A binder for this site on the first B/D OB-fold domain of an Arabidopsis lyrata replication protein A 70 kDa subunit has to meet the edge of a β-sheet, where backbone groups need hydrogen-bond partners and aromatic side chains lie among arginines.

Target sequence: MSQNSPHDITSDVDQPDVCVDFADLGPGMVTTRVKVRIIRRFVCPAYGARFVEFVLEDPKGQKIHAVIGGDVAQRFSSILIEGNCISDFVVRMALGRFRPSSHRFRLGSNALTSVNLIRPFSQSDNFHFAKFSDIKEGHLNPCFCVDLIGRLLVTFDFRRSESNRVNHRFFFQMKDRSGVRLIFRLPDVFVDSFMNERKKWIGDFQILIVRFAKLEVVEGNVTATTACTCTQFFFDHECPEFLVMRRFFTRK

Starting minibinder: MDPRLLRYFIEMDRALERGDLPRLIELARKAARVIREDNDDEITVSFRYVGDDETQRDVQLVLR

A model of the two together, with the target as the first chain:
């Protein structure tokens, strides 16, 4: 009997590509293989340029955070692109700390990390919108990011001229269909692009989607802000929830 | 976030809901002073909102 690689063993263990769903990840799995769609690719300035971060979706629609070494991310840069689906993604497991997903673990790279581009298995936006009442009443764990959808209301732009640039302190409010309002603090780095999208507005109102918003609690009041550069903004993005909300506010 | 700023923004929202523009402006000036701190920087404050008549409204203040 010849000694083959682990993937060449005869009988019922002859499965060279065994990818694990996120729900089945467990503490005994130090290194594993996953099949995923890349929902978000971002770099958090606090880590410097040594890591690239991701939010990944498995075929069951579950999300997980991943932190990949910059050398690995560069090696596979033509494949590790938002929207792509990949298989045989060899990753290391660790306990999760950043909460763009509720998953207990996060994924990382190691020296064995590899990746194969595959045909798409999902094109879903994978939104999970929170009710503004649940946010304001403190029913949600602020350690986890939330997705928001609402009518964009008032904006406040406090501009301060510093010696070498204009600094923005920018806030806006959103209202959901129940009429509950939520204050959002927009960091300066996002303001120019936000205002450019605001200018494209044609109708009587805009509907804003914020994916991966971070919750802040100050003296018992809950507001939202960005989660580093993970947060995304979609203006009048056509999805089922947008269509319902547009119809609702059009009649009002 | 500075608790004073959050409190001002909550009050600004209530003032806007009531159509109390003088109060809204007063609160915006107070918030701008907190943002300016001890700096001599000029602060420009811009409001953009949709009124009950569905028109977009812009208000701009300059604090020196």
């Amino acid at each position: 009997m010849s000694q083959n690689s682990p993937h060449d063993i005869t009988s019922d263990v002859d499965q060279p590509d065994v990818c694990v769903d996120f729900a089945d990840l467990g503490p005994g799995m130090v290194t594993t293989r996953v099949k995923v769609r890349i929902i978000r690719r971002f770099v958090c300035p606090a880590y410097g340029a040594r890591f690239v971060e991701f939010v990944l979706e498995d075929p069951k629609g579950q999300k997980i955070h991943a932190v990949i070494g910059g050398d690995v991310a560069q090696r596979f840069s033509s494949i590790l692109i938002e929207g792509n689906c990949i298989s045989d993604f060899v990753v290391r497991m660790a306990l999760g700390r950043f909460r763009p997903s509720s998953h207990r673990f996060r994924l990382g790279s190691n020296a064995l990390t590899s990746v194969n581009l595959i045909r798409p298995f999902s094109q879903s936006d994978n939104f999970h919108f929170a009710k503004f009442s649940d946010i304001k009443e403190g029913h949600l764990n602020p350690c986890f990011c939330v997705d928001l959808i609402g009518r964009l209301l008032v904006t406040f732009d406090f501009r301060r001229s510093e010696s070498n640039r204009v600094n923005h302190r920018f806030f806006f409010q959103m209202k959901d269909r129940s009429g509950v309002r939520l204050i959002f603090r927009l960091p300066d780095v996002f303001v120019d692009s936000f205002m450019n999208e605001r200018k494209k507005w044609i109708g009587d109102f805009q509907i804003l989607i914020v994916r991966f918003a971070k919750l802040e609690v100050v003296e018992g009041n809950v507001t939202a802000t960005t989660a580093c550069t993970c947060t995304q903004f979609f203006f009048d993005h056509e999805c089922p929830e947008f269509l319902v909300m547009r119809r609702f506010f059009t009649r009002k | 976030m500075d608790p004073r700023l959050l409190r001002y923004f909550i009050e600004m929202d209530r003032a806007l809901e009531r159509g109390d523009l003088p109060r809204l402006i007063e609160l915006a000036r107070k918030a701008a002073r907190v943002i300016r701190e001890d700096n001599d920087d000029e602060i420009t404050v811009s409001f953009r909102y949709v009124g009950d008549d569905e028109t977009q409204r812009d208000v701009q203040l300059v604090l020196r």

All structures and changes in binding described here are computed predictions, not experimental observations. Residues numbered up to 64 are the binder's, and those above 150 are the target's.

The starting binder pairs its first strand with the target through backbone hydrogen bonds from Thr44, Ser46 and Arg48 to Arg159, Asp157 and Thr155. Its two helices cover the target's Phe156, Phe158 and Phe171. Each mutant is made from the running best and compared with it. Every one carries two mutations, so the explanations are inferences and neither change can be judged alone.

With glycine in place of Leu6 and glutamine in place of Glu54, predicted binding is reduced. Leu6, in the first helix, rests against the target's Val218, Asn221 and Thr223, whereas glycine keeps no lasting contact. Gln54 gains a hydrogen bond to Arg151, which apparently does not repay the lost nonpolar surface.

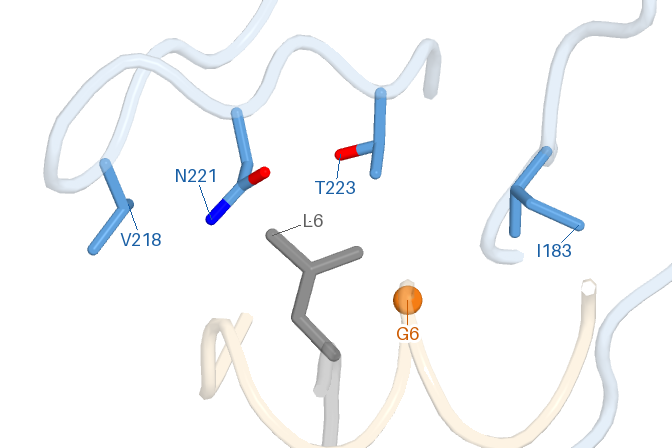
Glycine in place of Leu6 near target Val218, Asn221 and Thr223, with the old side chain gray, the new residue orange and the target blue. Dashes in these pictures mark polar contacts in a single prediction; some don't hold up in repeat predictions, and the text doesn't count them.

Valine in place of Pro3, with tyrosine in place of Leu6, gives a poorer predicted binder. Val3 keeps proline's contact with the target's Glu219 but loses Val218, and Tyr6 keeps Val218 and Thr223 but loses Asn221. A flat ring may fit this patch less well than branched leucine.

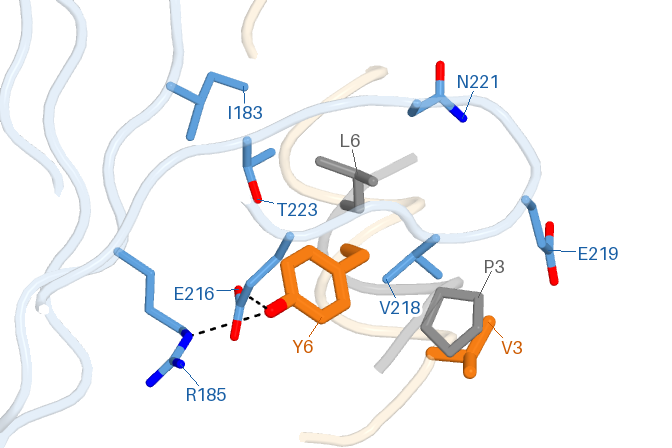
Valine in place of Pro3 and tyrosine in place of Leu6, near target Val218, Glu219, Asn221 and Thr223.

The modelled interaction gets weaker with tyrosine in place of Phe47 and glutamate in place of Gln56. Either ring at position 47, on the pairing strand, lies against the target's Phe156, while Glu56 trades contact with Trp201 for a salt bridge to Arg198. The contacts leave the decline unexplained, although a hydroxyl could be costly in nonpolar surroundings.

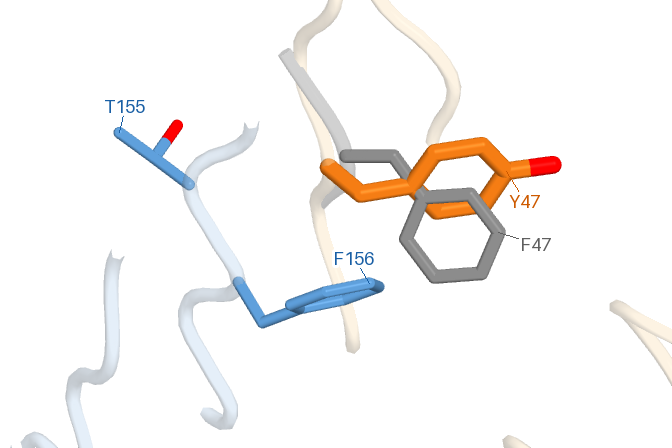
Tyrosine in place of Phe47, beside target Thr155 and Phe156.

Valine in place of Asp13, with glycine in place of Asn39, is predicted to be advantageous. Asp13, in the first helix, touches the target's Gln173 and forms a salt bridge with Arg181. Valine gives up the bridge but reaches Phe156, suggesting that a compact nonpolar group suits this aromatic neighbourhood better than a carboxylate. Loop position 39 only grazes Arg160 before and after. This mutant becomes the running best.

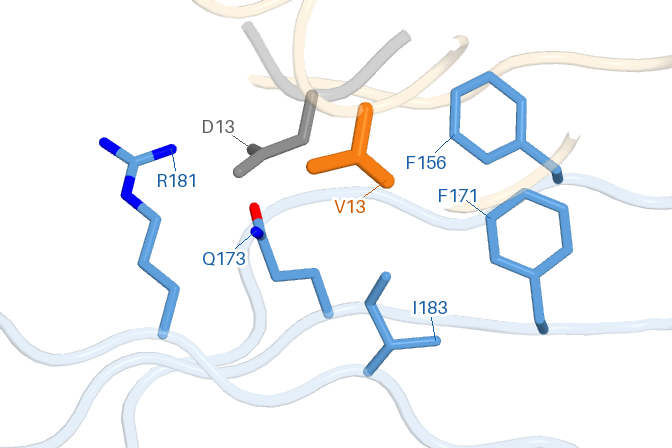
Valine in place of Asp13, among target Phe156, Gln173 and Arg181.

Proline in place of Leu16 and aspartate in place of Leu24 make a much poorer predicted binder. The leucines' contacts with the target's Val154 and Phe156, respectively, both disappear. Proline probably disturbs the first helix, and aspartate puts a charge where the second helix offered a nonpolar surface.

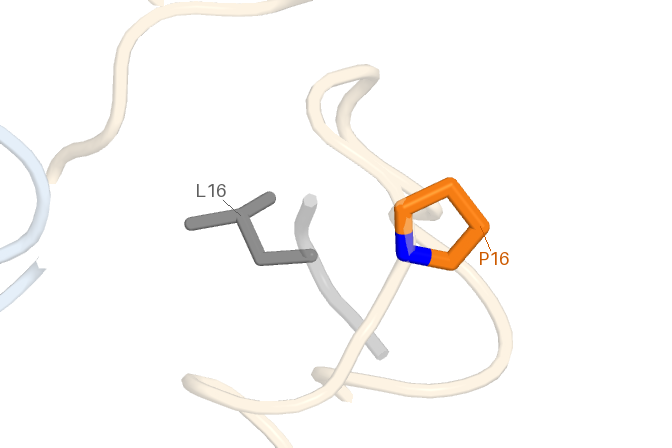
Proline in place of Leu16, with the old binder laid onto the new pose.

Predicted binding is improved by valine in place of Ile35 and leucine in place of Val50. At the end of the second helix, Val35 retains contact with the target's Phe158 and Arg169, though the backbone hydrogen bond to Arg160 is lost. Leu50 stays marginal, brushing Asp204 as well as Arg151 and Leu153. These small shifts do not explain the gain, but both mutations are carried forward.

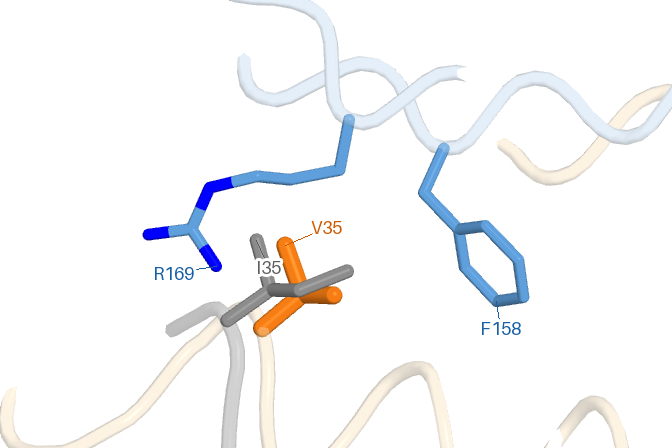
Valine in place of Ile35, beside target Phe158 and Arg169.

With histidine in place of Val13 and methionine in place of Arg36, the modelled interaction gets much weaker. His13 hydrogen-bonds to the target's Gln173 and reaches Arg181 and Ile183, but leaves Phe156. As with aspartate, polar contacts here seem a poor exchange for the aromatic one. Met36 loses arginine's faint touch on Arg160.

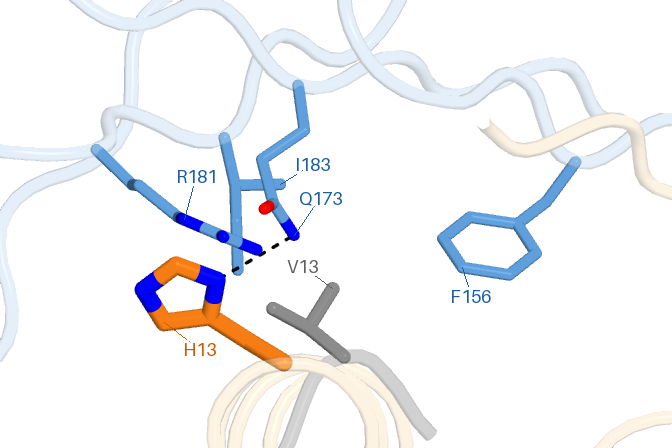
Histidine in place of Val13, among target Phe156, Gln173, Arg181 and Ile183.

Phenylalanine in place of Ile43, with aspartate in place of Gln56, is predicted to be highly damaging. Phe43 adds the target's Phe158 and Arg159 to isoleucine's contact with Arg160, but the binder's Ala32 loses Phe158, so the ring may crowd the second helix. Asp56 gives up Trp201 and hardly reaches Arg198.

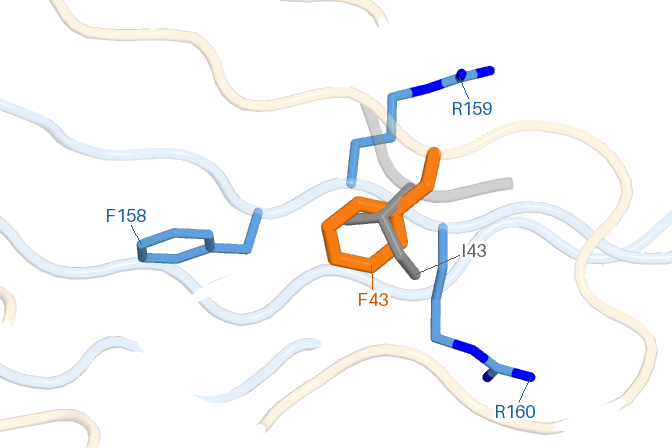
Phenylalanine in place of Ile43, beside target Phe158, Arg159 and Arg160.

Glutamate in place of both Ala28 and Arg36 sharply reduces predicted binding. The original residues only skim the target's Phe158 and Arg160, respectively. The mutant cannot be placed reliably on the target, so its contacts are unknown. A larger, charged residue at position 28 might disrupt the seating of the second helix.

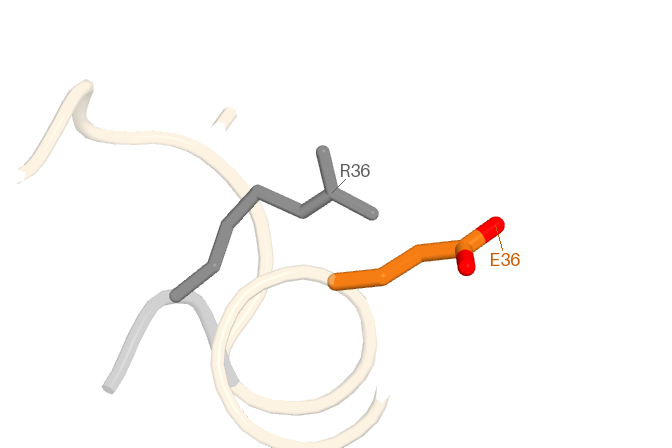
Glutamate in place of Arg36, with the mutant laid onto the earlier design's pose.

The mutant with asparagine in place of Leu5 and lysine in place of Arg7 is a far poorer predicted binder. Leu5 lightly touches the target's Arg169 and Phe171, and asparagine keeps only the former. Lys7 does not maintain arginine's salt bridge to Glu219, so equal charge need not mean equal reach or geometry.

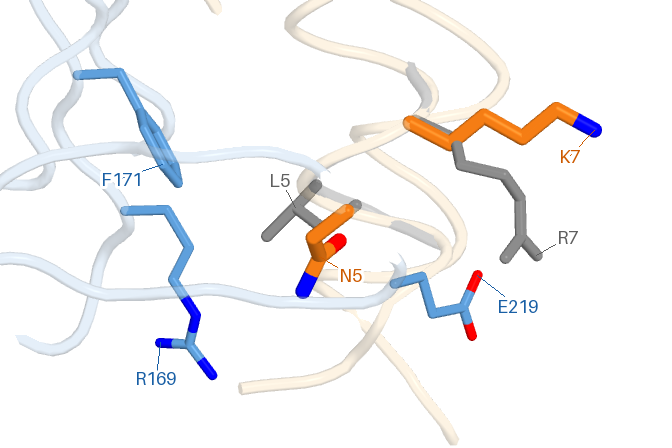
Asparagine in place of Leu5 and lysine in place of Arg7, near target Arg169, Phe171 and Glu219.

Tyrosine in place of Met1 and tryptophan in place of Ala28 greatly weaken the modelled interaction. Tyr1 keeps the target's Arg185 but loses Phe171, and Trp28 engages Phe158 no more than alanine does. The binder's Phe9 leaves Phe158 for Phe156, which Val13 loses, suggesting that the added bulk displaces the first helix.

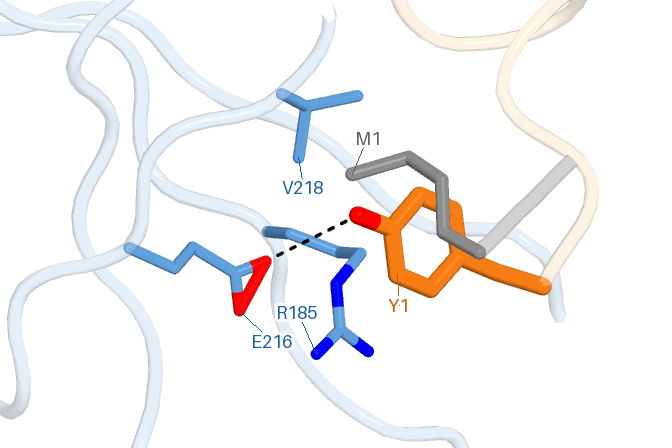
Tyrosine in place of Met1 near target Arg185, Glu216 and Val218, with the old binder laid onto the new pose.

With arginine in place of Leu5 and methionine in place of Glu42, predicted binding is strongly reduced. Arg5 loses the light contact with the target's Phe171 and brings a positive charge near Arg169, a likely repulsion. Position 42, previously in loose contact, gains a backbone hydrogen bond to Ser161, but removes an acid from beside Arg159 and Arg160.

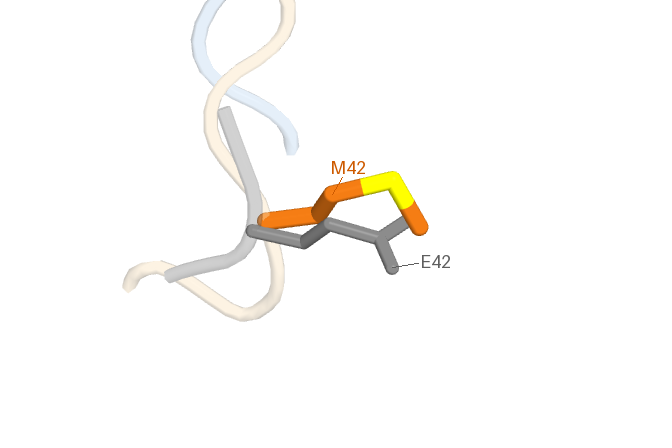
Methionine in place of Glu42, with no target residue close enough to be drawn.

Tryptophan in place of Glu54, with tyrosine in place of Gln56, is predicted to be tolerated, leaving the modelled interaction about the same. Trp54 meets the target's Arg151 and Lys252 where glutamate has no persistent partner. Tyr56 exchanges Trp201 for Gln206 and a hydrogen bond to the Leu152 backbone. These second-strand contacts bring no evident net benefit, and the running best stands.

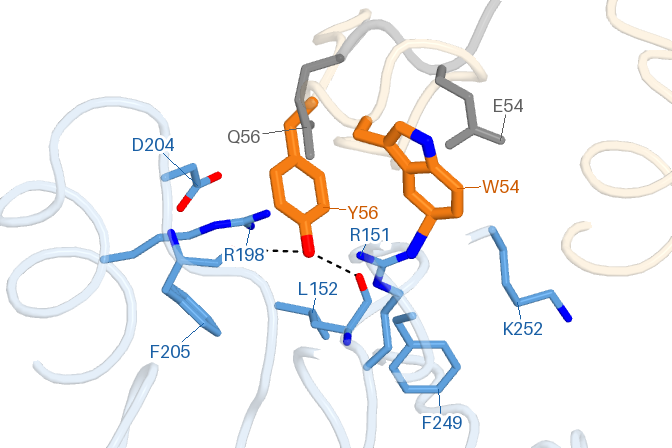
Tryptophan in place of Glu54 and tyrosine in place of Gln56, near target Arg151, Leu152, Arg198 and Lys252.

The modelled interaction gets stronger with lysine in place of Leu16 and glycine in place of Arg48. Arg48 lies against the target's Arg198, so glycine plausibly relieves charge repulsion while preserving the backbone hydrogen bond to Thr155. Lys16 loses Val154, showing that this contact can be spared, while the binder's Leu5 now reaches Phe156 and Phe158. This mutant becomes the running best.

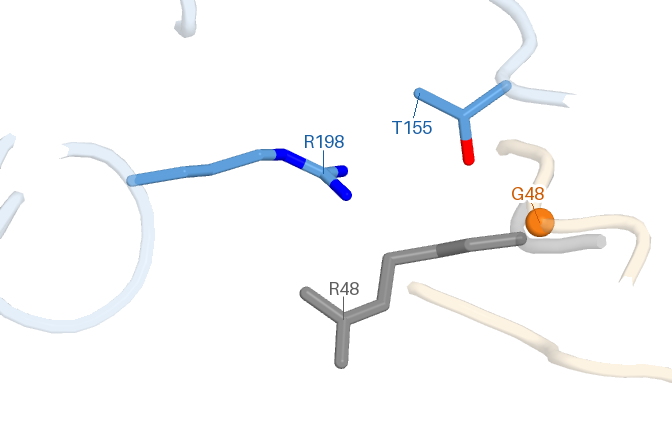
Glycine in place of Arg48, beside target Thr155 and Arg198.

Glutamate in place of Asp40 and valine in place of Tyr49 are together predicted to be very damaging. Loop residue Asp40 forms a salt bridge with the target's Arg160, despite lying near Glu162, and the longer glutamate holds no stable contact. Val49 loses tyrosine's slight contact with Leu153 and Val154, and the binder's Leu5 leaves Phe156 and Phe158.

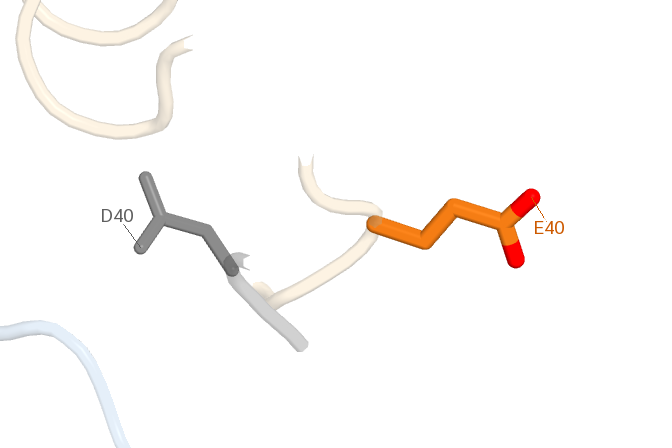
Glutamate in place of Asp40, with the old binder laid onto the new pose.

A much poorer predicted binder results from glutamine in place of Glu42 and aspartate in place of Ser46. In the running best, Glu42 has a salt bridge to the target's Arg159 and a backbone hydrogen bond to Ser161, and glutamine loses both. Asp46 keeps the strand pairing and takes over the bridge, but probably pays for sitting next to the target's Asp157.

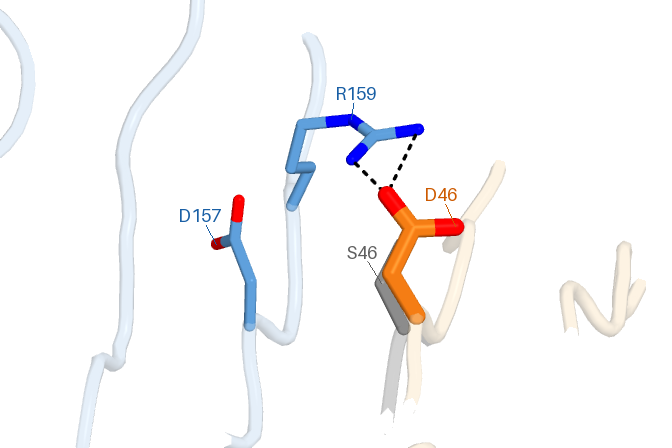
Aspartate in place of Ser46, beside target Asp157 and Arg159.

Predicted binding is greatly reduced by glutamine in place of Glu37 and leucine in place of Asp40. Both loop acids form salt bridges with the target's Arg160. Gln37 merely brushes it and Leu40 has no regular partner, so the loop seems to rely on these carboxylates.

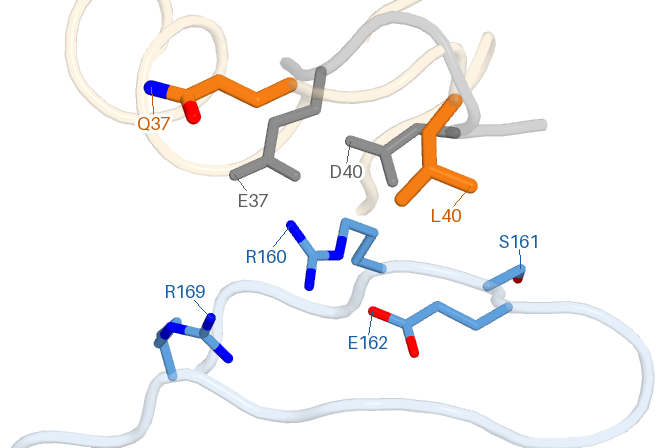
Glutamine in place of Glu37 and leucine in place of Asp40, near target Arg160, Ser161, Glu162 and Arg169.

With alanine in place of Glu17 and tyrosine in place of Ala31, the modelled interaction gets far weaker. Alanine cannot make Glu17's salt bridge to the target's Arg181, and tyrosine may be too large where Ala31 just reaches Phe158. No trustworthy placement emerges for this mutant, so both explanations are tentative.

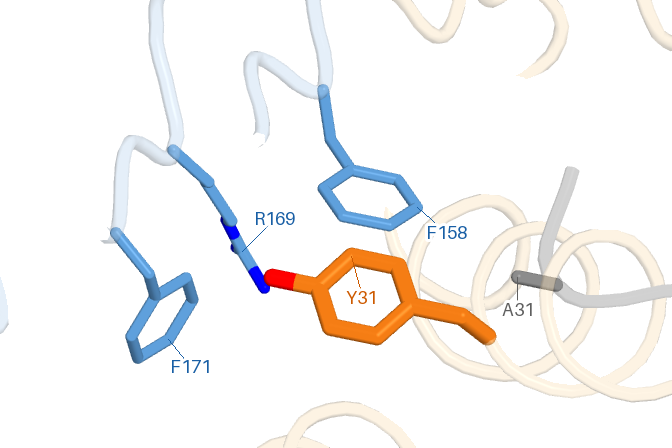
Tyrosine in place of Ala31, near target Phe158, Arg169 and Phe171.

The best design overall carries Val13, Lys16, Val35, Gly39, Gly48 and Leu50. It is a far better predicted binder than the starting design, and its interface is modelled with confidence.

Final sequence: MDPRLLRYFIEMVRAKERGDLPRLIELARKAARVVREDGDDEITVSFGYLGDDETQRDVQLVLR

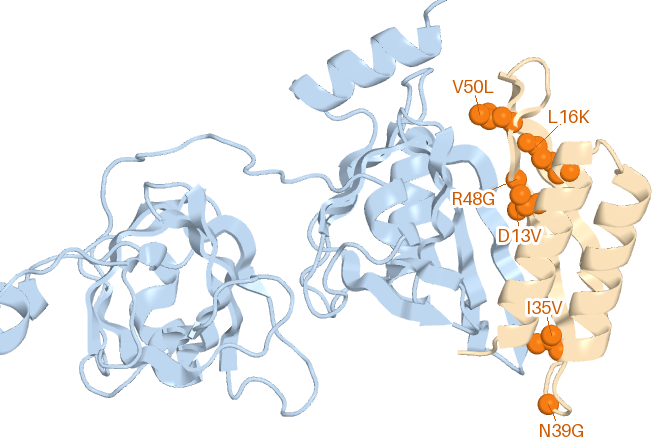
The whole final complex, with the target pale blue, the binder pale orange and side chains that differ from the start as orange spheres.

The predictions favor a binder that extends the target's sheet, with the backbone of residues 41 to 48 pairing along Thr155, Asp157, Arg159 and Ser161. Nonpolar side chains cover the adjoining face. The binder's Leu5, Phe9, Met12, Val13, Val35, Ile43, Val45 and Phe47 share the target's Val154, Phe156 and Phe158, while Leu6 and Phe9 reach Phe171 and Ile183. Leucine is preferred at positions 5 and 6, and a compact nonpolar residue at 13.

Around this core, the predictions favor complementary charges of suitable reach: the binder's Glu37 and Asp40 for the target's Arg160, Glu42 for Arg159, Glu17 for Arg181, and Arg7 for Glu219. With the caution that the mutations come in pairs, they disfavor positive charge at 5 or 48, facing Arg169 or Arg198, and acids at 24, 46 or 56. They also argue against proline at 16 and larger side chains at 28, 31 and 43, close to the target's Phe158.